# Minibinder variants against an Anaerococcus UDP-N-acetylmuramoyl-tripeptide–D-alanyl-D-alanine ligase

Target sequence, possibly a single domain of the ligase: MKNISLIKKIEYEDDLSKPYPVTFNIDIGYDKAKARSIFNEIKEQSLLAQDILNLGNNSFTIHIPLTNIPKITKILLKYKFNFYGIYVVYDNYLEMKEVEDE

Starting binder, 82 residues: GEDEDEDEEDNYEVVPRIEVEEEPDKDRPGKKKWFVDAYLDIYKKNKKGEFVYIKRIFLLRHIAKNKKQLKKAIKKARKLEQ

Predicted structure:
């Protein structure tokens, strides 16, 4: 159970066109130049909500609408990455709206 | 030949898939809930030009507590299929 989204934080109230920090869990091989080339391609396609890239050993985090995930995934696959998962982290970032039963 | 620069990975298709499960809602007797799950199914083109399934990545789950929310969740999830 290592590669799952944080599902409990993404209930029906989430707006998929709203930007979130999305982490792609991929084996970059620690190649910063390659990761930046990917980020630039994503930026050139106007897929980013913010010009922010966070890199980890096996993570690539960008701020995008969730609806852009399939396009971003296709870009990432062009660079021969091994994919392990995609995460949206919602700890204190997303407040859950309470829906009145009306 | 070894032209593996720009087009080599255009051999992939990334297809969003939406699946819906209905269950009794344990927290509300007599009521139902639905899980609307989104996946990415990844295909790679073989030498014949055919796309062959290679893996599925789980993206997210929406939980719907009534049919109005269910229709909305499906409509939202289908935006991934753009």
């Amino acid at each position: 159970m290592k590669n799952i989204s944080l599902i409990k934080k993404i209930e029906y109230e989430d707006d998929l066109s709203k930007p979130y920090p999305v982490t792609f869990n991929i084996d970059i091989g620690y190649d910063k130049a390659k990761a930046r080339s990917i980020f630039n391609e994503i930026k050139e396609q106007s897929l980013l909500a913010q010009d922010i890239l966070n890199l980890g050993n096996n993570s690539f985090t960008i701020h995008i609408p969730l609806t852009n995930i399939p396009k971003i995934t296709k870009i990432l696959l062009k660079y021969k990455f091994n994919f392990y998962g995609i995460y949206v982290v919602y700890d204190n970032y997303l407040e859950m709206k309470e829906v009145e039963d009306e | 030949g070894e032209d593996e620069d720009e087009d080599e990975e255009d051999n992939y298709e990334v297809v969003p898939r939406i699946e819906v499960e209905e269950e009794p809602d344990k927290d509300r007797p007599g009521k139902k809930k639905w899980f609307v799950d989104a996946y990415l199914d990844i295909y790679k083109k073989n030498k014949k030009g055919e796309f062959v399934y290679i893996k599925r990545i789980f993206l997210l789950r929406h939980i719907a507590k009534n049919k109005k929310q269910l229709k909305k969740a499906i409509k939202k999830a289908r935006k991934l299929e753009q």

The site spans a target helix bearing Pro70, Thr73, Lys74 and Leu77, a nearby hydrophobic patch at Phe83 and Ile86, and a largely acidic loop from Lys9 to Ser17. The starting binder lays its first two strands against the helix and its third against the patch, while its own helix meets the loop.

All structures here are computed, and so is every verdict on binding; nothing is measured. Each trial edits the best design so far, called the template, and is compared with it.

## Trial 1: histidine 62 to isoleucine

Binder His62, on the third strand, only grazes target Ile10, Glu11 and Tyr12. With isoleucine here, the design is predicted to be a better binder, and it becomes the template.

Ile62 packs against target Ile10, probably because a branched hydrocarbon suits that neighbor better than a polar ring does. Elsewhere, binder Asp10 gains a salt bridge to target Lys74, and binder Lys76 reaches target Leu16.

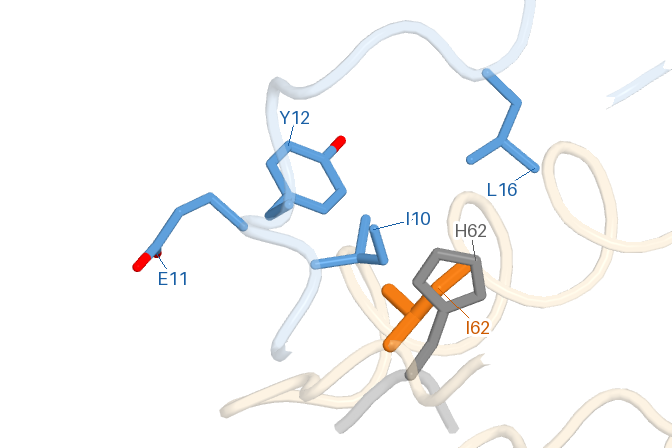
Histidine 62 (gray) to isoleucine (orange), with target Ile10, Glu11, Tyr12 and Leu16 in blue. Here and below, any dashes link polar atoms that lie close in one sampled model; a bond that most other predictions lack is treated as absent in the text.

## Trial 2: leucine 80 to proline

Leu80, near the end of the binder helix, brushes target Leu66, Thr67 and Pro70. Modeling suggests that proline here greatly loosens binding, so leucine stays.

The variant cannot be placed reliably on the target. Proline lacks the backbone NH that a helix uses for hydrogen bonding, and it may distort this turn.

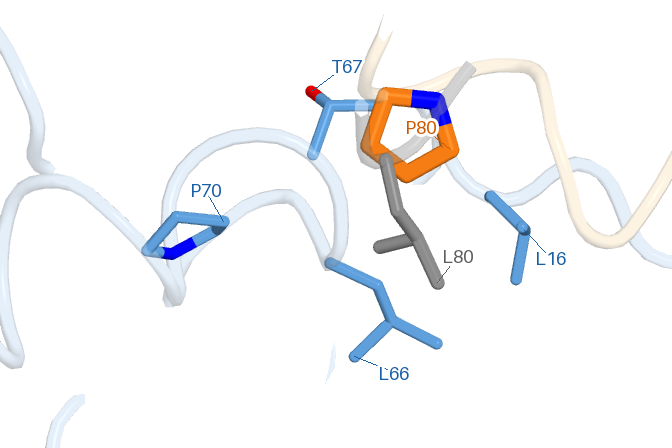
Leucine 80 to proline, beside target Leu16, Leu66, Thr67 and Pro70.

## Trial 3: arginine 61 to glutamate

Binder Arg61, on the third strand, shares a backbone-to-backbone hydrogen bond with target Ile10. The computed outcome for the glutamate variant is looser binding, and the edit is dropped.

Glu61 keeps that bond and rests against target Lys9, but the binder's Asp10 salt bridge disappears and its Leu59 leaves target Ile69. An added negative charge may be unwelcome near the target's acidic loop.

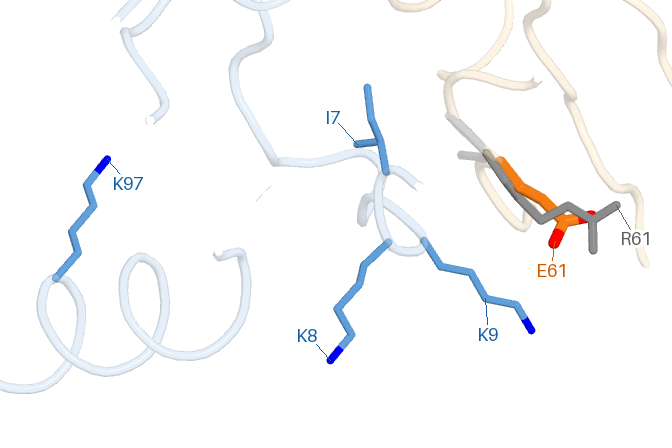
Arginine 61 to glutamate, with target Ile7, Lys8, Lys9 and Lys97.

## Trial 4: lysine 72 to leucine

Lys72, in the binder helix, lies against target Tyr12. The predicted call for leucine is no real change in binding, and the template keeps lysine.

Leu72 touches the same tyrosine. The hydrocarbon stem of lysine probably already supplies what this contact needs.

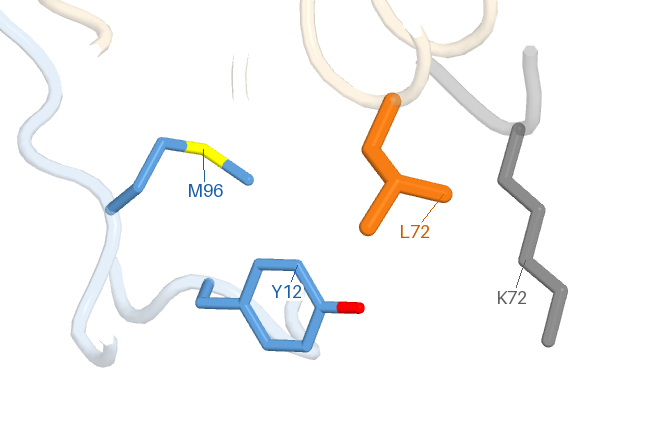
Lysine 72 to leucine, near target Tyr12 and Met96.

## Trial 5: isoleucine 57 to lysine

Binder Ile57, on the third strand, sits against target Phe83 and Ile86. Lysine in its place is expected to hurt binding badly and is not kept.

No dependable model of the complex emerges. The likely problem is a charged group that must shed water to enter a hydrophobic patch, with no partner to repay the cost.

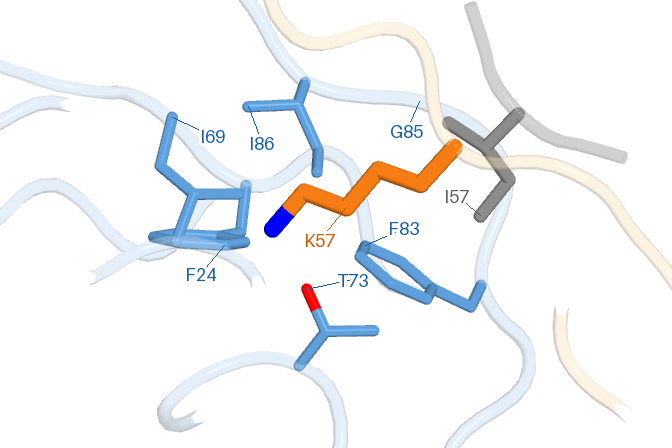
Isoleucine 57 to lysine, laid onto the template's pose, with target Ile69, Thr73, Phe83 and Ile86.

## Trial 6: leucine 40 to threonine

Binder Leu40, on the second strand, packs against target Pro70 and Thr73. The predicted effect of threonine is strongly unfavorable for binding, and the template stands.

The binder's placement becomes uncertain. Threonine generally suits strands, so its shorter reach and polar hydroxyl are more plausible causes than backbone strain.

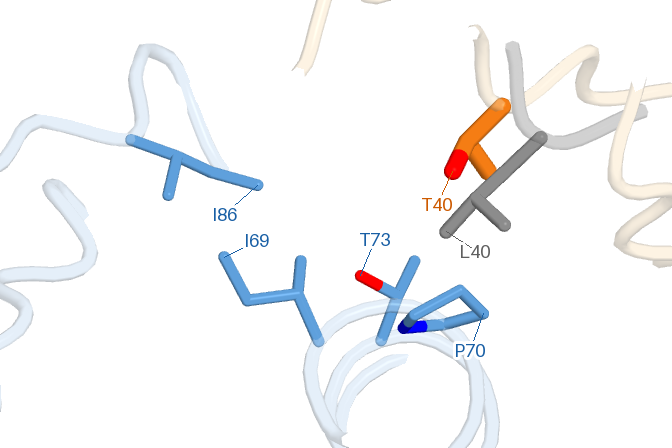
Leucine 40 to threonine, with target Ile69, Pro70, Thr73 and Ile86.

## Trial 7: valine 14 to glutamine

Binder Val14, on the first strand, nestles among target Pro70, Thr73 and Lys74. Glutamine gives what is predicted to be a poorer binder, so valine remains.

Gln14 hydrogen-bonds to target Thr73 and the Pro70 backbone and still touches Lys74, but the binder shifts. It gains contacts with target Asn82, Leu66 and Ile10, while its Pro16 leaves target Pro70, its Leu59 leaves target Ile69, and its Asp10 salt bridge breaks. The new hydrogen bonds apparently do not make up for the disturbed fit.

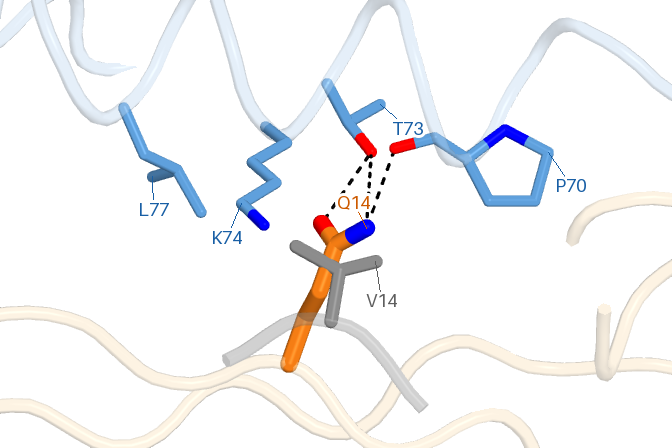
Valine 14 to glutamine, with target Pro70, Thr73, Lys74 and Leu77.

## Trial 8: isoleucine 42 to asparagine

Binder Ile42, on the second strand, contacts target Leu77. The modeled complex suggests that asparagine loosens binding, and the edit is set aside.

Asn42 still meets Leu77, and binder Tyr12 picks up target Lys78. However, binder Leu40 loses target Thr73, and the Asp10 salt bridge goes. A polar amide is probably a poor partner for leucine even when the two touch.

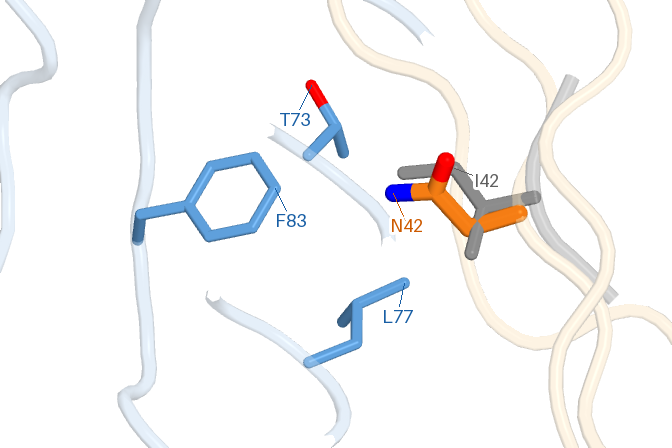
Isoleucine 42 to asparagine, beside target Thr73, Leu77 and Phe83.

## Trial 9: lysine 55 to isoleucine

Binder Lys55, on the third strand, hydrogen-bonds to the backbone of target Phe83. The isoleucine variant is computed to bind more loosely than the template and is not carried forward.

Ile55 touches target Ile4 instead, the binder moves, and its Leu59 comes away from target Ile69 and Ile86. The lysine's hydrogen bond may help hold this strand in position over the hydrophobic patch.

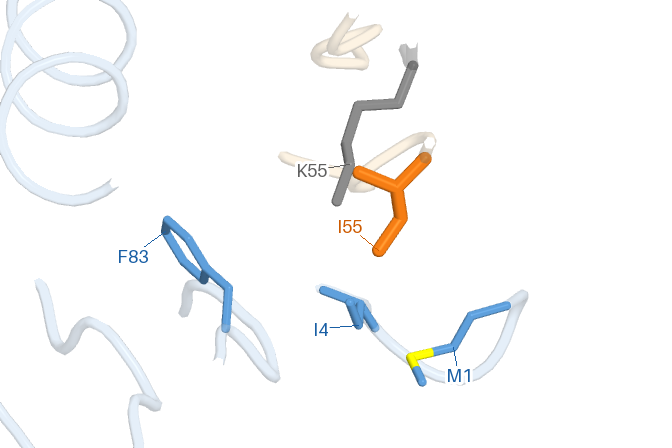
Lysine 55 to isoleucine, with target Met1, Ile4 and Phe83.

## Trial 10: leucine 60 to proline

Binder Leu60, on the third strand, packs against target Ile10 and Leu16. The prediction for proline is sharply reduced binding, so leucine is retained.

There is no trustworthy bound arrangement to inspect. Proline probably both sacrifices the leucine's packing and disrupts the strand next to its backbone bond with the target.

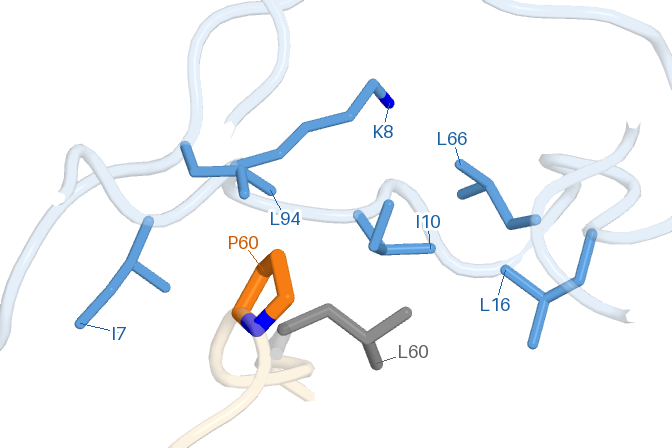
Leucine 60 to proline, laid onto the template's pose, with target Ile7, Ile10, Leu16 and Leu66.

## Trial 11: proline 16 to arginine

Binder Pro16, on the first strand, rests on target Pro70. Arginine here is expected to hurt binding severely, and the template is unchanged.

The model settles on no convincing complex. A long, charged side chain may not fit where two compact rings meet, and losing proline's backbone restraint could also matter.

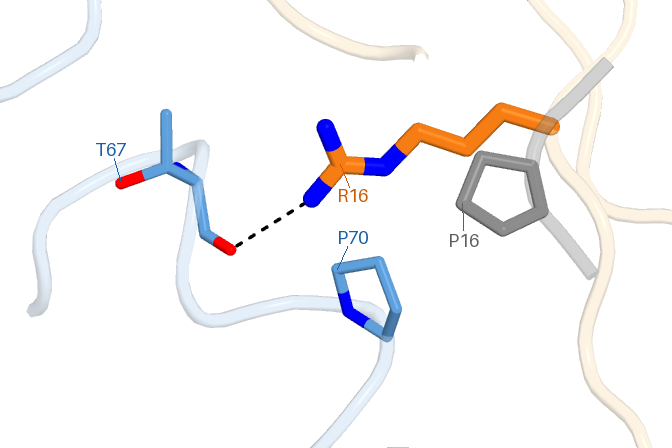
Proline 16 to arginine, near target Thr67 and Pro70.

## Trial 12: glutamate 8 to arginine

Glu8, in a binder loop, makes only glancing contact with target Lys78 in the template. The computed effect of arginine is about neutral for binding, and glutamate stays.

Arg8 finds no lasting partner. Binder Glu9 now touches target Lys78, and the Asp10 salt bridge is lost. Tolerance of a charge reversal suggests that this loop contributes little.

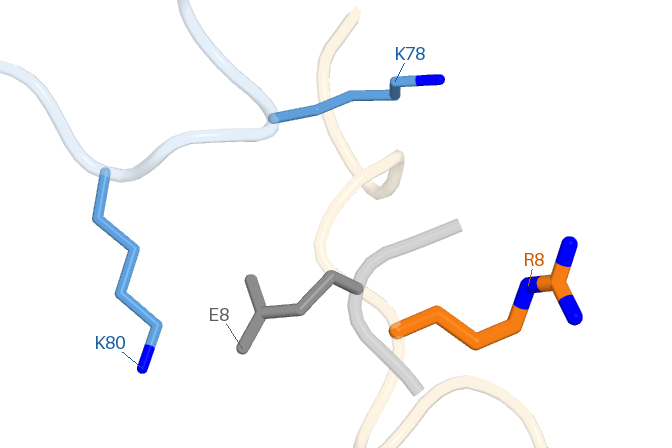
Glutamate 8 to arginine, with target Lys78 and Lys80.

## Trial 13: glutamate 21 to glutamine

Binder Glu21, on the first strand, has no persistent contact with the target. With glutamine, predicted binding is on par with the template, which stays as it is.

Gln21 is equally unengaged, which probably explains why removing the charge matters so little.

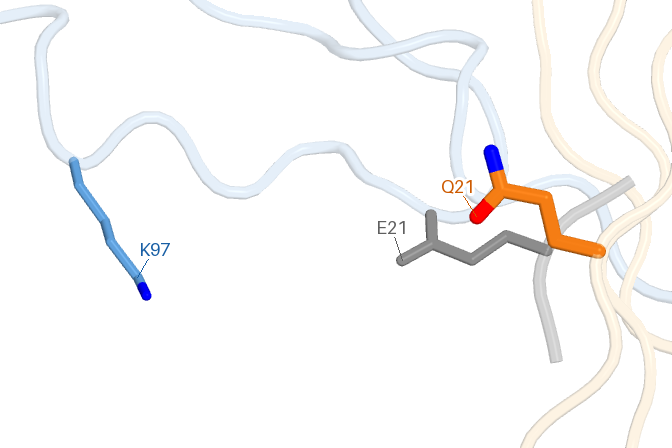
Glutamate 21 to glutamine, with target Lys97.

## Trial 14: isoleucine 62 to lysine

Binder Ile62, carried from the first trial, packs against target Ile10. The modeled complex suggests that lysine weakens binding, so isoleucine is kept.

Lys62 merely skims target Ile10, Glu11 and Tyr12, as histidine does, and binder Leu59 loses target Ile69. Both polar residues rank below isoleucine, pointing to a preference for nonpolar packing despite the acidic residues nearby.

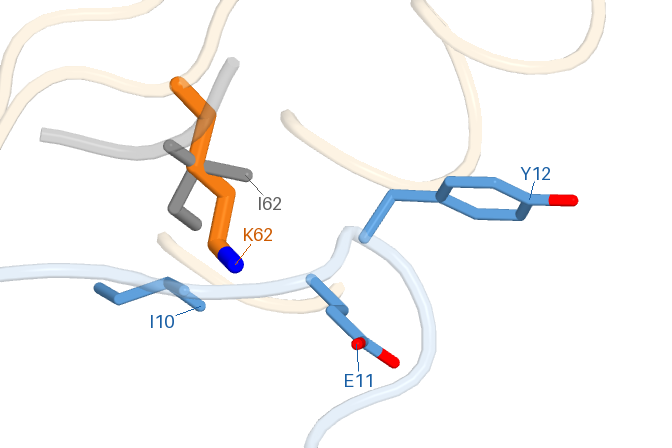
Isoleucine 62 to lysine, beside target Ile10, Glu11 and Tyr12.

## Trial 15: arginine 61 to asparagine

Binder Arg61, whose backbone bonds to that of target Ile10, now becomes asparagine. The predicted call is essentially unchanged binding, and arginine stays.

Asn61 has only faint contact with target Ile7, Lys8 and Ile10. Since a neutral residue is tolerated, glutamate's penalty more likely comes from adding negative charge than from losing arginine.

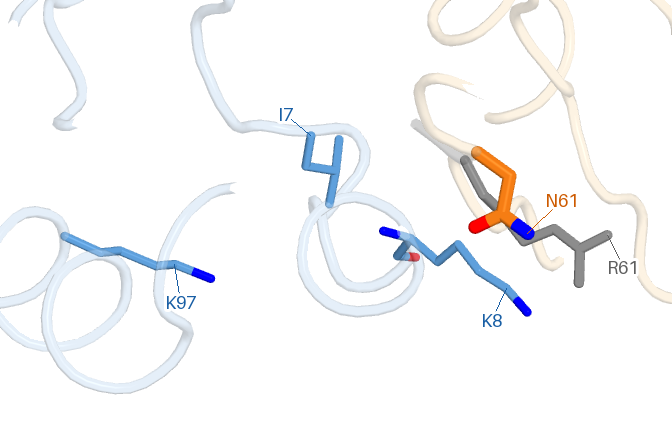
Arginine 61 to asparagine, with target Ile7, Lys8 and Lys97.

## Trial 16: lysine 72 to threonine

Binder Lys72, resting on target Tyr12, this time becomes threonine. The edit is not expected to change binding appreciably and is not adopted.

Thr72 keeps the packing and adds a hydrogen bond to the tyrosine. Meanwhile binder Lys76 stops packing against target Asp14 and Leu16, and the Asp10 salt bridge goes. Gains and losses may cancel, or, as leucine also suggests, the position may simply be permissive.

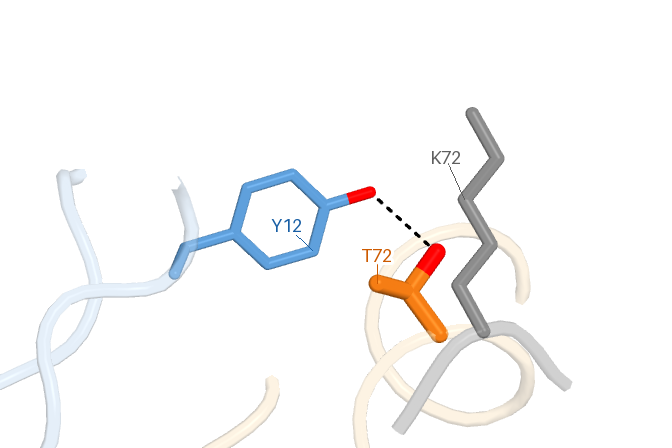
Lysine 72 to threonine, beside target Tyr12.

## Trial 17: lysine 76 to asparagine

Lys76, in the binder helix, hydrogen-bonds to the backbone of target Tyr12 and Asp14 and lies against Asp14 and Leu16. The predicted effect of asparagine is favorable for binding, and this variant, which also carries Ile62, becomes the template.

Asn76 bonds to the backbone of target Asp14 and Leu16 and still packs against Leu16. Its short amide can both donate and accept hydrogen bonds, which may suit the loop's backbone better than a flexible lysine that can only donate.

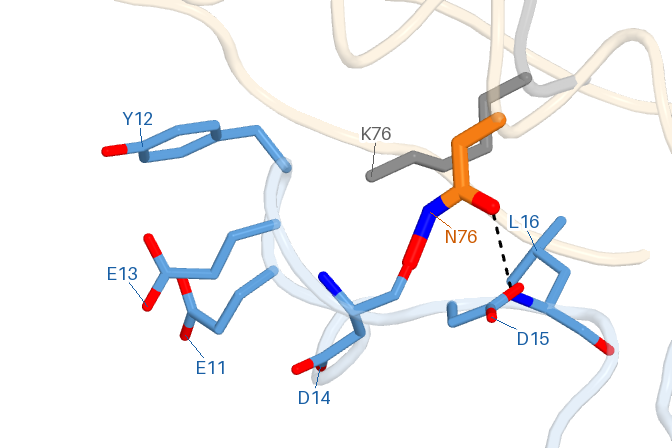
Lysine 76 to asparagine, with the target loop from Glu11 to Leu16.

## Trial 18: leucine 80 to threonine

In the new template, binder Leu80 packs against target Leu16. Threonine here is predicted to make a poorer binder and is dropped.

Thr80 only brushes target Leu16, Leu66, Thr67 and Pro70. Like proline, it has less reach than leucine and is less suited to a helix, and either property could explain the decline.

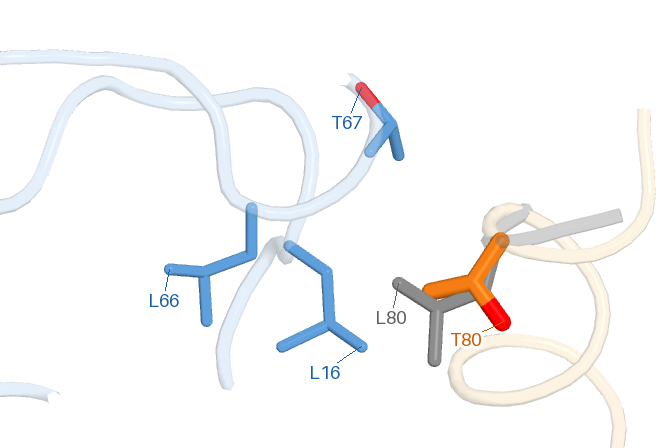
Leucine 80 to threonine, near target Leu16, Leu66 and Thr67.

## Trial 19: alanine 77 to valine

Ala77, in the binder helix, lightly touches target Leu16. With valine, the design is predicted to bind better than the template, and the edit is kept.

Val77 also only grazes Leu16. Binder Asn76 gains a hydrogen bond to the backbone of target Tyr12 but gives up its bond and packing with Leu16. These contacts do not clearly explain the improvement.

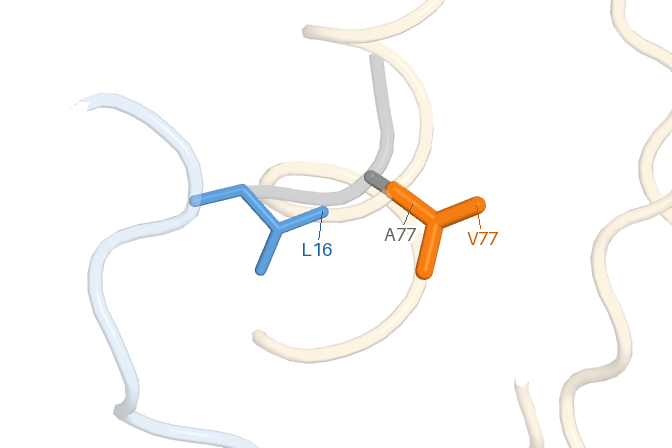
Alanine 77 to valine, beside target Leu16.

## The final design

The best design overall combines histidine 62 to isoleucine, lysine 76 to asparagine and alanine 77 to valine. It ranks far above the start in predicted binding, and its interface is modeled with confidence.

Final sequence: GEDEDEDEEDNYEVVPRIEVEEEPDKDRPGKKKWFVDAYLDIYKKNKKGEFVYIKRIFLLRIIAKNKKQLKKAIKNVRKLEQ

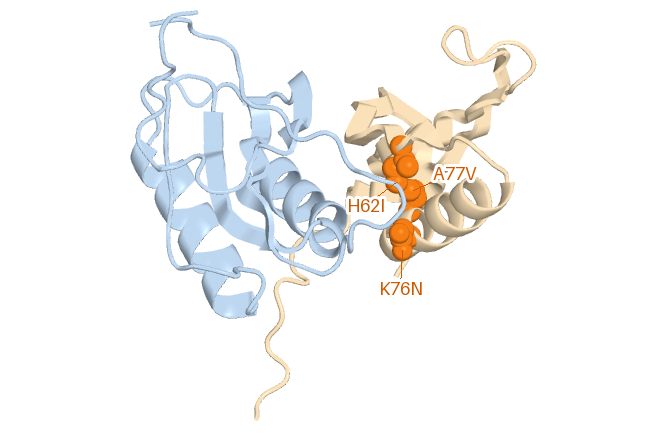
The whole final complex, with the target pale blue, the binder pale orange and the side chains that differ from the start as orange spheres.

## What this target wants from a binder

The predictions favor a nonpolar face on the binder's strands. Compact Val14 and Pro16, with the larger Leu40 and Ile42, cover the target helix from Pro70 to Leu77. Binder Ile57 covers target Phe83 and Ile86, while binder Leu60 and Ile62 meet target Ile10. On the binder helix, the models prefer valine to alanine at 77 and favor leucine at 80, both near target Leu16.

The favored polar side chains bond to the target's backbone: binder Lys55 to Phe83, and binder Asn76 to the acidic loop. Binder positions 8, 21 and 72 tolerate the substitutions tried, and the Asp10 salt bridge can be lost without a clear predicted penalty.

The predictions disfavor polar or charged residues on the nonpolar face, even where they add hydrogen bonds. They also argue against glutamate at binder position 61, isoleucine at 55, and proline at 60 or 80.